# Mutating a nanobody against a Flammeovirgaceae DUF1573 protein

The target, a DUF1573 domain-containing protein from Flammeovirgaceae: MKIITKYILLFSLFLLTSLSHAQENEEDWQELSIQDGVEFVWMKTSSKISGNLNVVIKVKNTNPYKVFVAFEPTFICSEDKEENQPKEEIYLEADTEPSLHSFRVCTLENEPSVELKNLIIRKEN

The starting binder, a 125-residue nanobody: QVQLVESGGGSVQAGGSLRLSCAASGSISSFYLVGWFRQAPGKEREGVAALRTGDGSTYYANSVKGRFTVSLDNAKNTVYLQMNSLKPEDTALYYCAATKYRTRNPLDFILYQYWGQGTQVTVSA

Computed backbone of the complex, before any changes:
């Protein structure tokens, strides 16, 4: 059991891992920003039906106090193409589950980047 | 590990009714949102109805308002979708889903973490 068995094992593991990651491991987050105890990460998946990327920004409050968070996500789809999104505002309690914010952006682009413009983080209480 | 299992799908003539059930292996009250989604061939998966577990707030797609009702039975750890006045356009694979994350878009499928395998609903003219 040498070269052929090794490839069969690797191929089978890849298939199982891909199916499992599609069903069980849905958290493929990239770091975006950490500011004032608030963590921003994001992930993307493509849609073949719409042709857009489905983008989610996750916002987590790690402070021991309530915060107000506001930001305007801008997606850079290519060198000359940006897609600005409406302002997002949320209150996050201490120790609460993160907030998720979804967007459909960047038709046919594979490697967009994101910027958080007009970021406000304010202690509440 | 959370598992969601749908049941109650089937074939019915237009104007008929079906009730879908979603049993969860973990406590449904531990999620922020539970909901029903559907996908027809060649179409994007779309939100149908959702329920916020903390206060019982419900959300419906415009296409199903007044015909569909989502409900939660905490004692049975089960989410229901009562579907009345069914139309051929309601034909789809129906999924139960849940998320622990906060969101302002309760019918956006990209924001849900846990999914069932789906149950088929077919409505004949």
């Amino acid at each position: 059991m040498k070269i052929i068995t090794k490839y069969i094992l690797l191929f089978s593991l890849f298939l199982l891992t891909s199916l499992s990651h599609a069903q069980e491991n849905e958290e493929d987050w990239q770091e975006l920003s950490i500011q004032d105890g608030v963590e921003f990460v994001w992930m993307k998946t493509s849609s073949k039906i719409s042709g857009n990327l489905n983008v989610v920004i996750k916002v987590k409050n790690t402070n021991p106090y309530k915060v107000f968070v506001a930001f305007e996500p801008t997606f850079i789809c290519s060198e000359d193409k940006e897609e600005n999104q409406p302002k997002e505002e949320i209150y996050l309690e201490a120790d609460t589950e993160p907030s998720l914010h979804s967007f459909r952006v960047c038709t046919l682009e594979n490697e967009p980047s994101v910027e958080l413009k007009n970021l406000i983080i304010r202690k509440e209480n | 590990q959370v598992q969601l299992v749908e049941s109650g799908g089937g074939s019915v003539q237009a104007g008929g009714s079906l009730r879908l059930s979603c049993a969860a292996s973990g406590s449904i009250s531990s999620f922020y949102l539970v909901g029903w989604f559907r996908q027809a061939p060649g179409k994007e998966r779309e939100g149908v109805a959702a329920l916020r577990t903390g206060d019982g707030s419900t959300y419906y797609a415009n296409s199903v308002k007044g015909r569909f009702t989502v409900s939660l039975d905490n004692a049975k750890n089960t989410v229901y979708l009562q579907m009345n006045s069914l139309k051929p356009e309601d034909t789809a694979l129906y999924y139960c889903a849940a998320t622990k994350y906060r969101t302002r878009n309760p019918l956006d499928f990209i924001l849900y973490q846990y999914w069932g395998q789906g149950t088929q609903v077919t409505v004949s003219a």

Residues are numbered sequentially along each chain, not by an antibody scheme. All structures and binding outcomes here are computer predictions, not measurements.

The site centres on the target's strand from Ser99 to Arg104, the loop leading into it, and nearby strand residues Asn54, Val56 and Lys58. The binder meets it mainly through CDR3. Binder Arg102 makes backbone-to-backbone hydrogen bonds with target Pro98 and Leu100, while binder Tyr101, Ile110 and Leu111 pack against the surface. Binder Asn105 and Asp108 both hydrogen-bond to target Ser102. Each chain has an Arg104: the target's forms a salt bridge with binder Asp108, and the binder's with target Glu88. From the framework, binder Glu44 reaches target Ser47 and Ile49.

Each design is made from the best one so far, called the parent, and compared with it. Mutations are always in the binder.

Design 1. N105T, in CDR3, lowers predicted affinity. Asn105 hydrogen-bonds to target Ser102, whereas threonine makes no steady contact. The pose also shifts, and binder Asp108 loses its salt bridge to target Arg104. Threonine is polar too, but its hydroxyl lies close to the backbone and probably cannot reach as far. The parent stays.

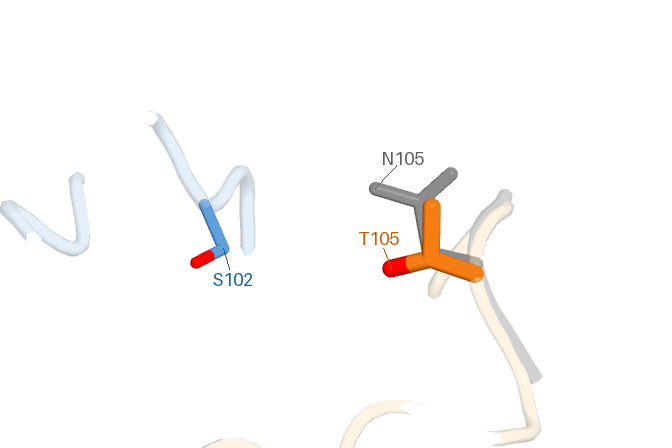
N105T beside target Ser102, with the old side chain in gray, the new one in orange and target residues in blue. Throughout, dashed lines are the polar contacts of just the one model drawn; the text follows the consensus of the predictions, so the two can differ.

Design 2. With D108S/L111V/Y112D, all in CDR3, predicted affinity falls sharply, and no reliable binding pose emerges. Serine lacks the charge that pairs Asp108 with target Arg104. Valine is shorter than Leu111, which lies against target Val56, Leu100 and Ser102. Tyr112 has no steady contact to lose. The three effects cannot be separated, and none of the mutations is kept.

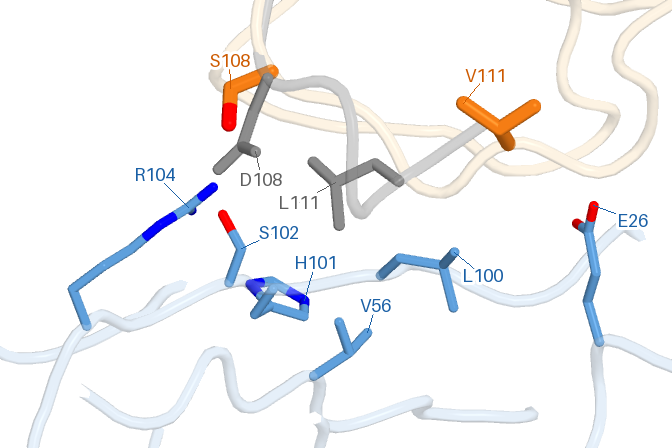
L111V and D108S laid onto the parent's pose, near target Val56, Leu100, Ser102 and Arg104.

Design 3. N105K raises predicted affinity by a large margin. Like asparagine, lysine hydrogen-bonds to target Ser102, now specifically to its backbone. A long, flexible donor plausibly reaches this partner well. Nearby, binder Ile110 gains packing against target Arg104, and binder Arg104 exchanges its salt bridge with target Glu88 for a hydrogen bond to the backbone of Glu89. This design becomes the parent.

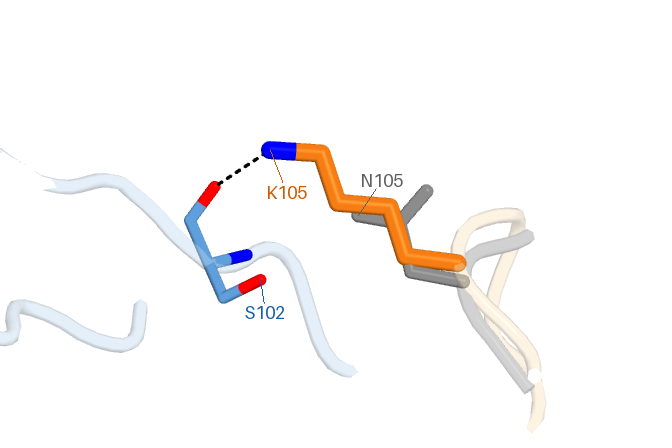
N105K beside target Ser102.

Design 4. D108G brings a steep fall in predicted affinity and leaves the binder without a dependable pose. Glycine removes the carboxylate that engages both Ser102 and Arg104 of the target, and it may also loosen CDR3. Asp108 is retained.

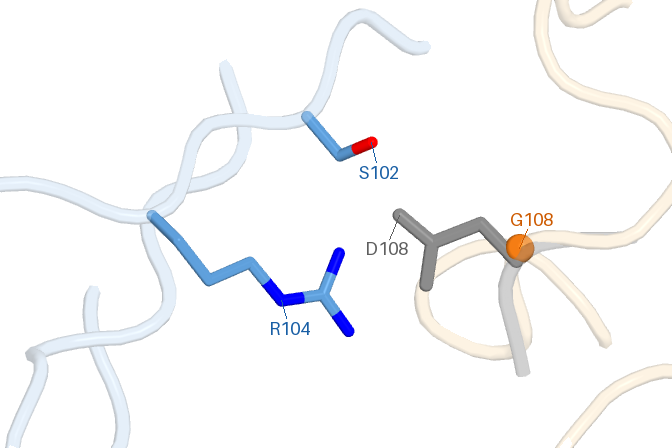
D108G laid onto the parent's pose, with target Ser102 and Arg104.

Design 5. T103L, in CDR3, leaves predicted affinity about level. Thr103 only grazes target Leu100, while the larger, nonpolar leucine packs against it. Binder Arg104 also recovers its salt bridge to target Glu88. Added contacts evidently need not add up to a better design, and the parent is unchanged.

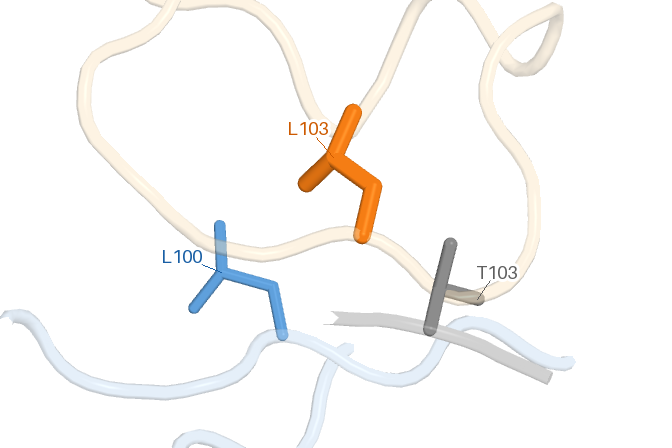
T103L beside target Leu100.

Design 6. Predicted affinity drops steeply with D108T, and the binder's placement becomes uncertain. Threonine could in principle hydrogen-bond to target Ser102, but it cannot replace the aspartate's salt bridge to target Arg104. A small polar group appears insufficient, and the mutation is discarded.

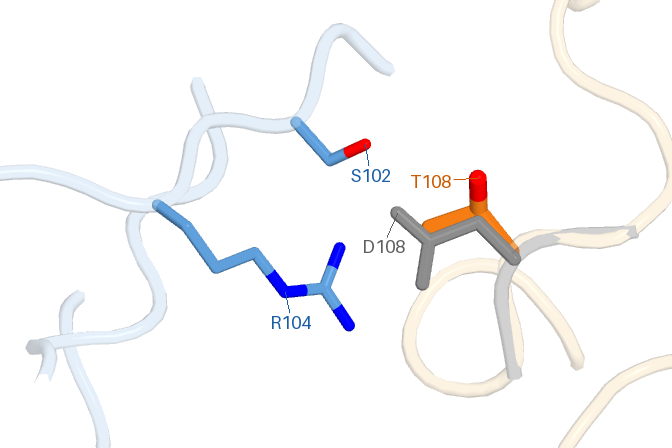
D108T laid onto the parent's pose, with target Ser102 and Arg104.

Design 7. Y101I/K105L/I110V causes a large fall in predicted affinity, with no credible pose. Three CDR3 contacts change together. The ring of Tyr101 no longer covers target Pro98 and Leu100, and leucine cannot supply the Lys105 side-chain hydrogen bond. Valine also shortens Ile110, which rests on target Asn54, Val56, Ser102 and Arg104. Any of these could contribute, and the parent stands.

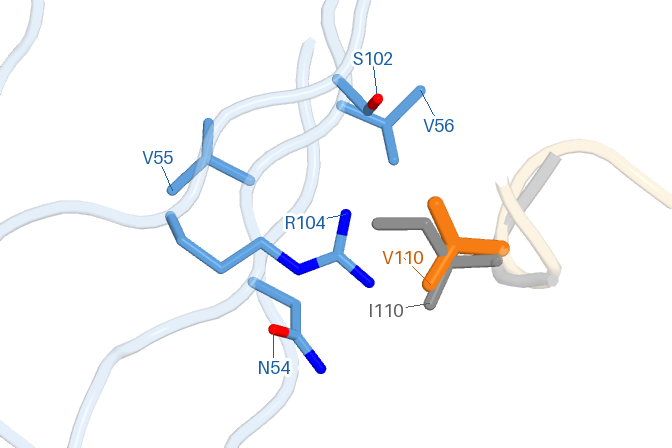
I110V laid onto the parent's pose, among target Asn54, Val56, Ser102 and Arg104.

Design 8. For D108L/I110H/Q113L, again in CDR3, predicted affinity is much lower and the pose is unresolved. Leucine offers neither of Asp108's polar interactions, and histidine puts a polar ring where Ile110 packs. Gln113 merely brushes target Leu100. Given designs 4 and 6, losing the aspartate could explain the result, so little is learned about the other two positions. The set is dropped.

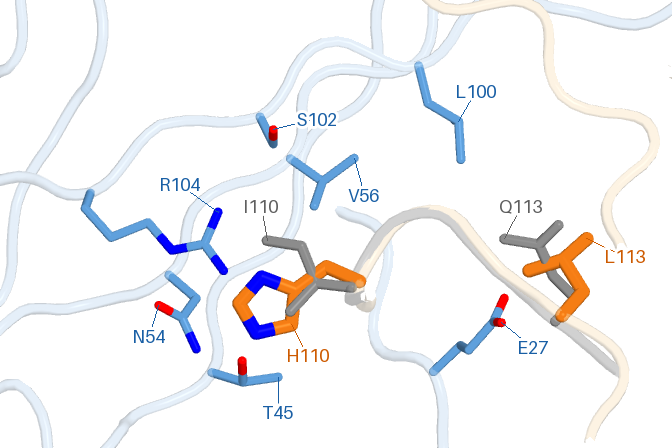
I110H and Q113L laid onto the parent's pose, near target Asn54, Val56, Leu100 and Arg104.

Design 9. K100H/K105T/I110T sharply lowers predicted affinity, and the binder adopts a different pose. Lys100 packs against target Glu97, but histidine only skims Leu100. Thr105 makes no steady contact, as in design 1. Thr110 leaves the isoleucine's patch, packing on target Ser47 and making a backbone hydrogen bond to Asn54. These new contacts apparently do not compensate for the old ones, and the parent is kept.

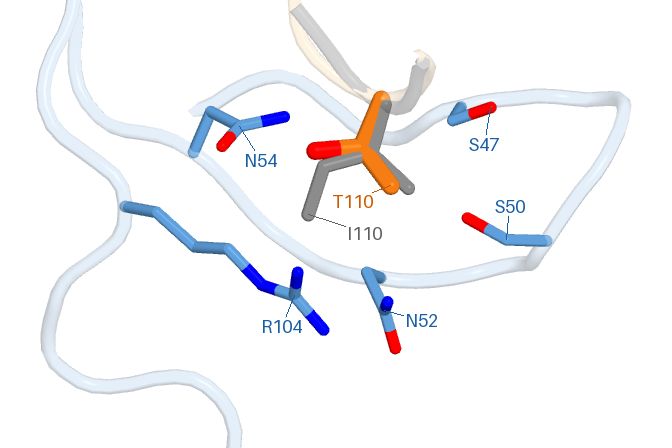
I110T with the parent laid onto the new pose, near target Ser47, Asn54 and Arg104.

Design 10. R104V makes little difference to predicted affinity. The binder's arginine hydrogen-bonds to the backbone of target Glu89, whereas valine has only glancing contact with Glu88, Glu89 and Ile90. Neither the hydrogen bond nor the positive charge seems to matter much at this edge of the site. With no gain, the arginine stays.

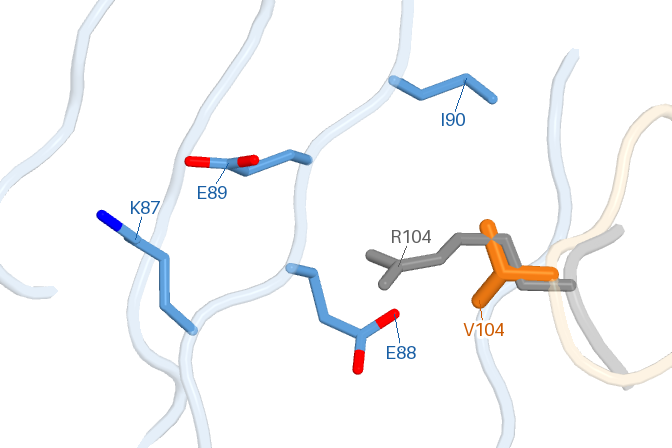
R104V near target Glu88, Glu89 and Ile90.

Design 11. D108N sends predicted affinity far down, and no trustworthy pose is found. This is an informative comparison because asparagine has nearly the size and shape of aspartate and can still form hydrogen bonds, but is neutral. The result points to the negative charge facing target Arg104 as the important feature. Asp108 remains.

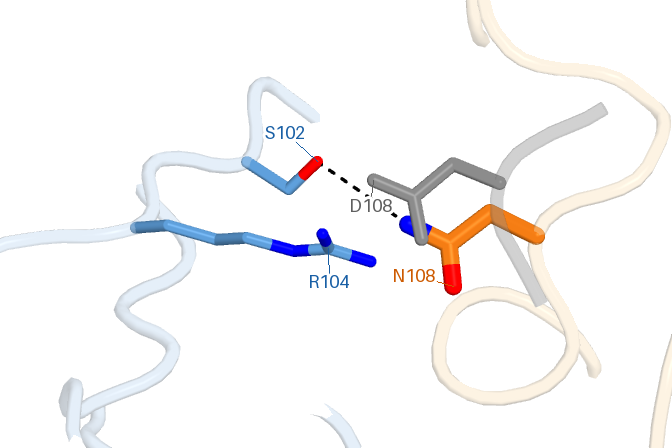
D108N beside target Ser102 and Arg104.

Design 12. With L111I, predicted affinity holds roughly steady. Leucine touches target Val56, Leu100 and Ser102, while its isomer packs only on Leu100. Binder Ile110 also loses contact with target Ser102. A similarly sized aliphatic group that still covers Leu100 seems adequate, but it gives no reason to replace the parent.

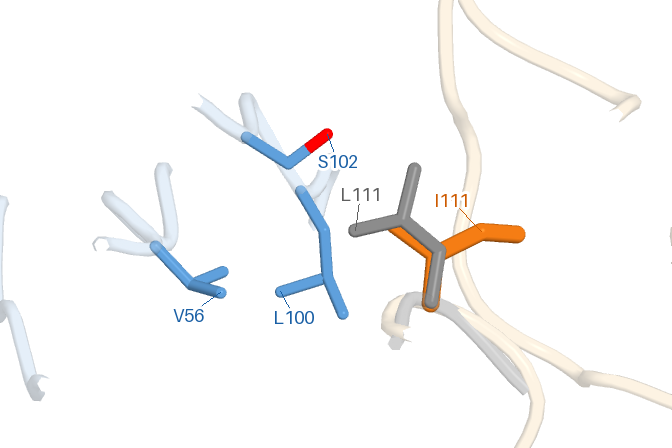
L111I among target Val56, Leu100 and Ser102.

Design 13. Y101F/R102N/L111F produces a large drop in predicted affinity, with no settled pose. Position 101 loses its hydroxyl, and position 102 loses the arginine, which in the parent hydrogen-bonds to target Thr96 and packs on Ser99. Position 111 gains a rigid ring that may crowd target Val56 and Leu100. The cause cannot be assigned to one mutation, and all are set aside.

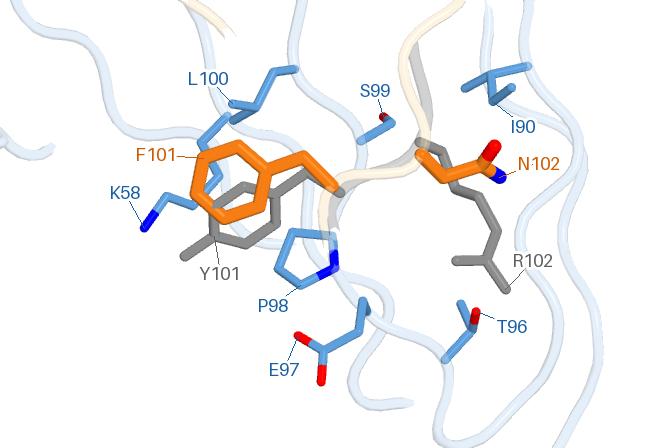
Y101F and R102N laid onto the parent's pose, along target Thr96 to Leu100.

Design 14. Y114T, at the end of CDR3, raises predicted affinity. Neither tyrosine nor threonine makes steady contact with the target, so the contacts do not explain the gain. An indirect effect on the loop's shape is possible. The mutation is carried forward in a new parent.

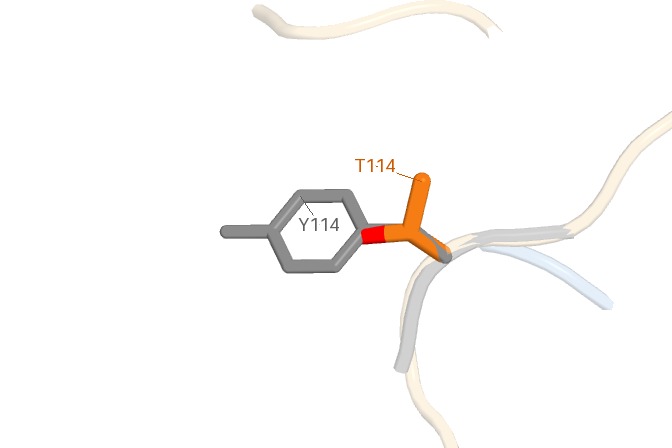
Y114T with the earlier binder laid onto the new pose, where no target residue is close enough to be drawn.

Design 15. Predicted affinity rises with S57N/R102I/T103L. Position 57, in CDR2, has no steady target contact before or after. Ile102 gives up the arginine's hydrogen bond to target Thr96 but keeps the packing on Ser99 and the backbone bonds to Pro98 and Leu100. Its branched side chain favors an extended backbone, which may suit that pairing. Leu103 packs on target Leu100, and binder Arg104 gains contact with target Ile90. T103L alone was neutral in an earlier parent, so the credit belongs to the set, which becomes the parent.

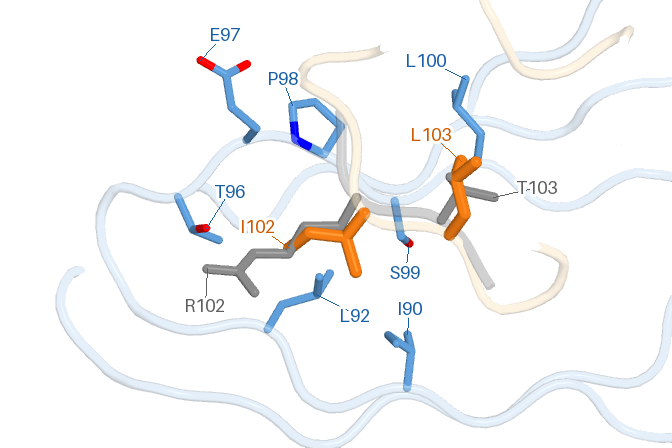
R102I and T103L near target Ile90, Thr96, Pro98, Ser99 and Leu100.

Design 16. Under D108H, predicted affinity falls a long way. Histidine keeps the hydrogen bond to target Ser102 but loses the salt bridge to target Arg104, which pairs with binder Glu44 instead. Packing is also lost between binder Glu44 and target Ile49, binder Tyr101 and target Lys58, and binder Arg104 and target Ile90. The hydrogen bond alone seems not to suffice, nor does an acid supplied from elsewhere. The mutation is rejected.

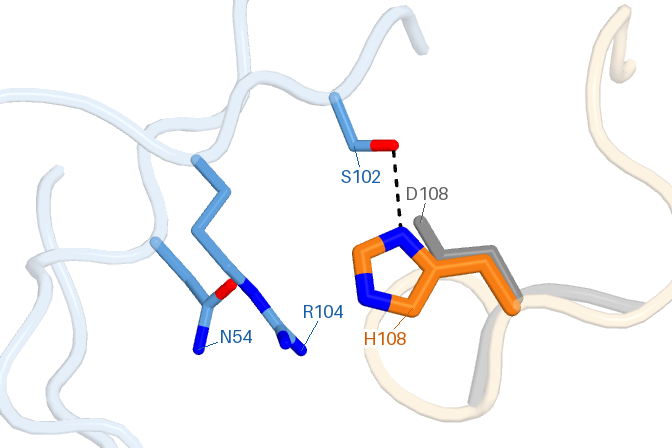
D108H with target Asn54, Ser102 and Arg104.

Design 17. K100Y leaves predicted affinity essentially unchanged. Both lysine and tyrosine pack against target Glu97. Although a lysine beside a glutamate suggests charge attraction, a neutral ring does about as well, so the contact probably depends little on charge. The parent keeps Lys100.

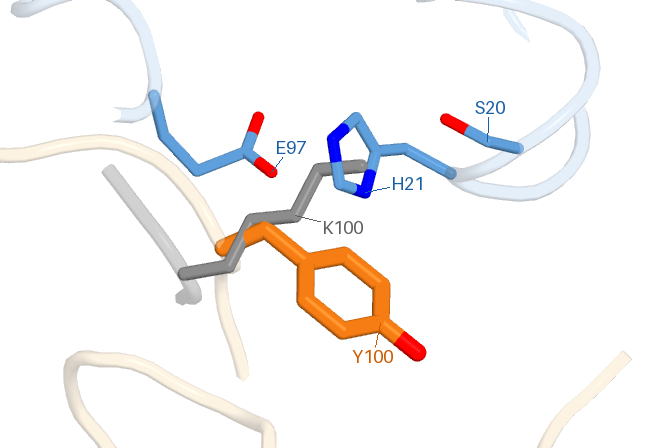
K100Y near target Ser20, His21 and Glu97.

Design 18. F109Y, in CDR3, has no appreciable effect on predicted affinity. Phenylalanine lightly touches target Arg104, and tyrosine extends this to equally faint contacts with Ser47 and Asn54. The added hydroxyl finds no steady hydrogen bond, which may explain the even result. Phe109 stays.

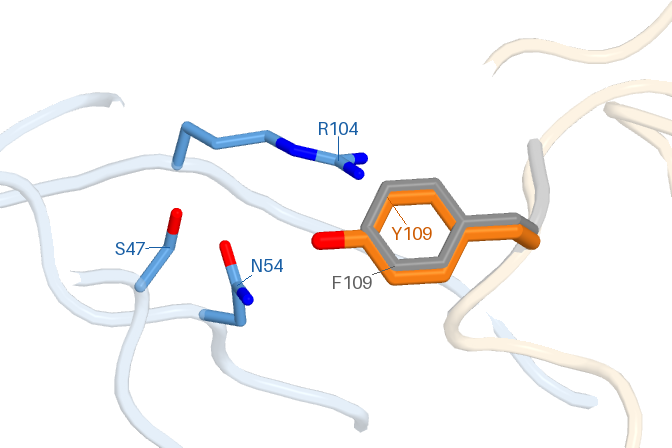
F109Y near target Ser47, Asn54 and Arg104.

The best design overall is design 15, which carries S57N/R102I/T103L/N105K/Y114T. Its predicted affinity is far above that of the starting nanobody, and its interface is modelled with confidence.

Its sequence: QVQLVESGGGSVQAGGSLRLSCAASGSISSFYLVGWFRQAPGKEREGVAALRTGDGNTYYANSVKGRFTVSLDNAKNTVYLQMNSLKPEDTALYYCAATKYILRKPLDFILYQTWGQGTQVTVSA

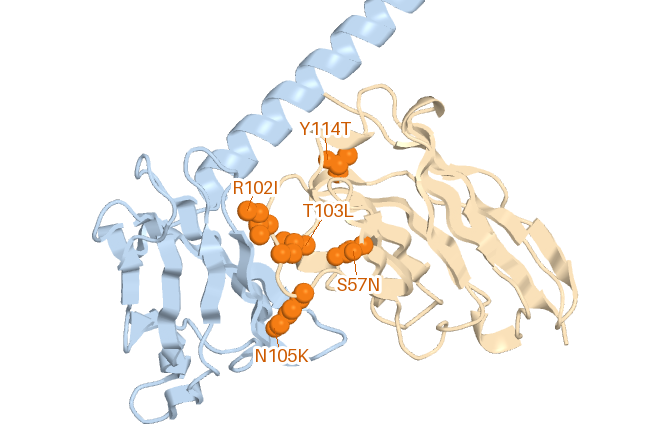
The whole final complex, with the target in pale blue, the binder in pale orange and the side chains that differ from the start as orange spheres.

On this target, the predictions most clearly favor aspartate at binder position 108, where it engages target Ser102 and Arg104 together. At binder position 105 they favor a long hydrogen-bond donor that reaches the backbone of target Ser102, with lysine the best of those tried. Binder position 102 pairs its backbone with target Pro98 and Leu100, which either arginine or isoleucine can do.

Around these polar contacts, the favored design packs binder Tyr101, Leu103 and Leu111 against target Leu100, and binder Ile110 against target Asn54, Val56, Ser102 and Arg104. Leucine and isoleucine both serve at 111. The case for Tyr101 and Ile110 is less direct, since they were only changed in combinations. Binder positions 100, 104 and 109 tolerate the substitutions tried, and threonine is preferred to tyrosine at 114 for reasons the contacts do not reveal. The predictions argue against removing the negative charge at 108, placing threonine at 105, or altering several of the CDR3 packing contacts at 101, 110 and 111 at once.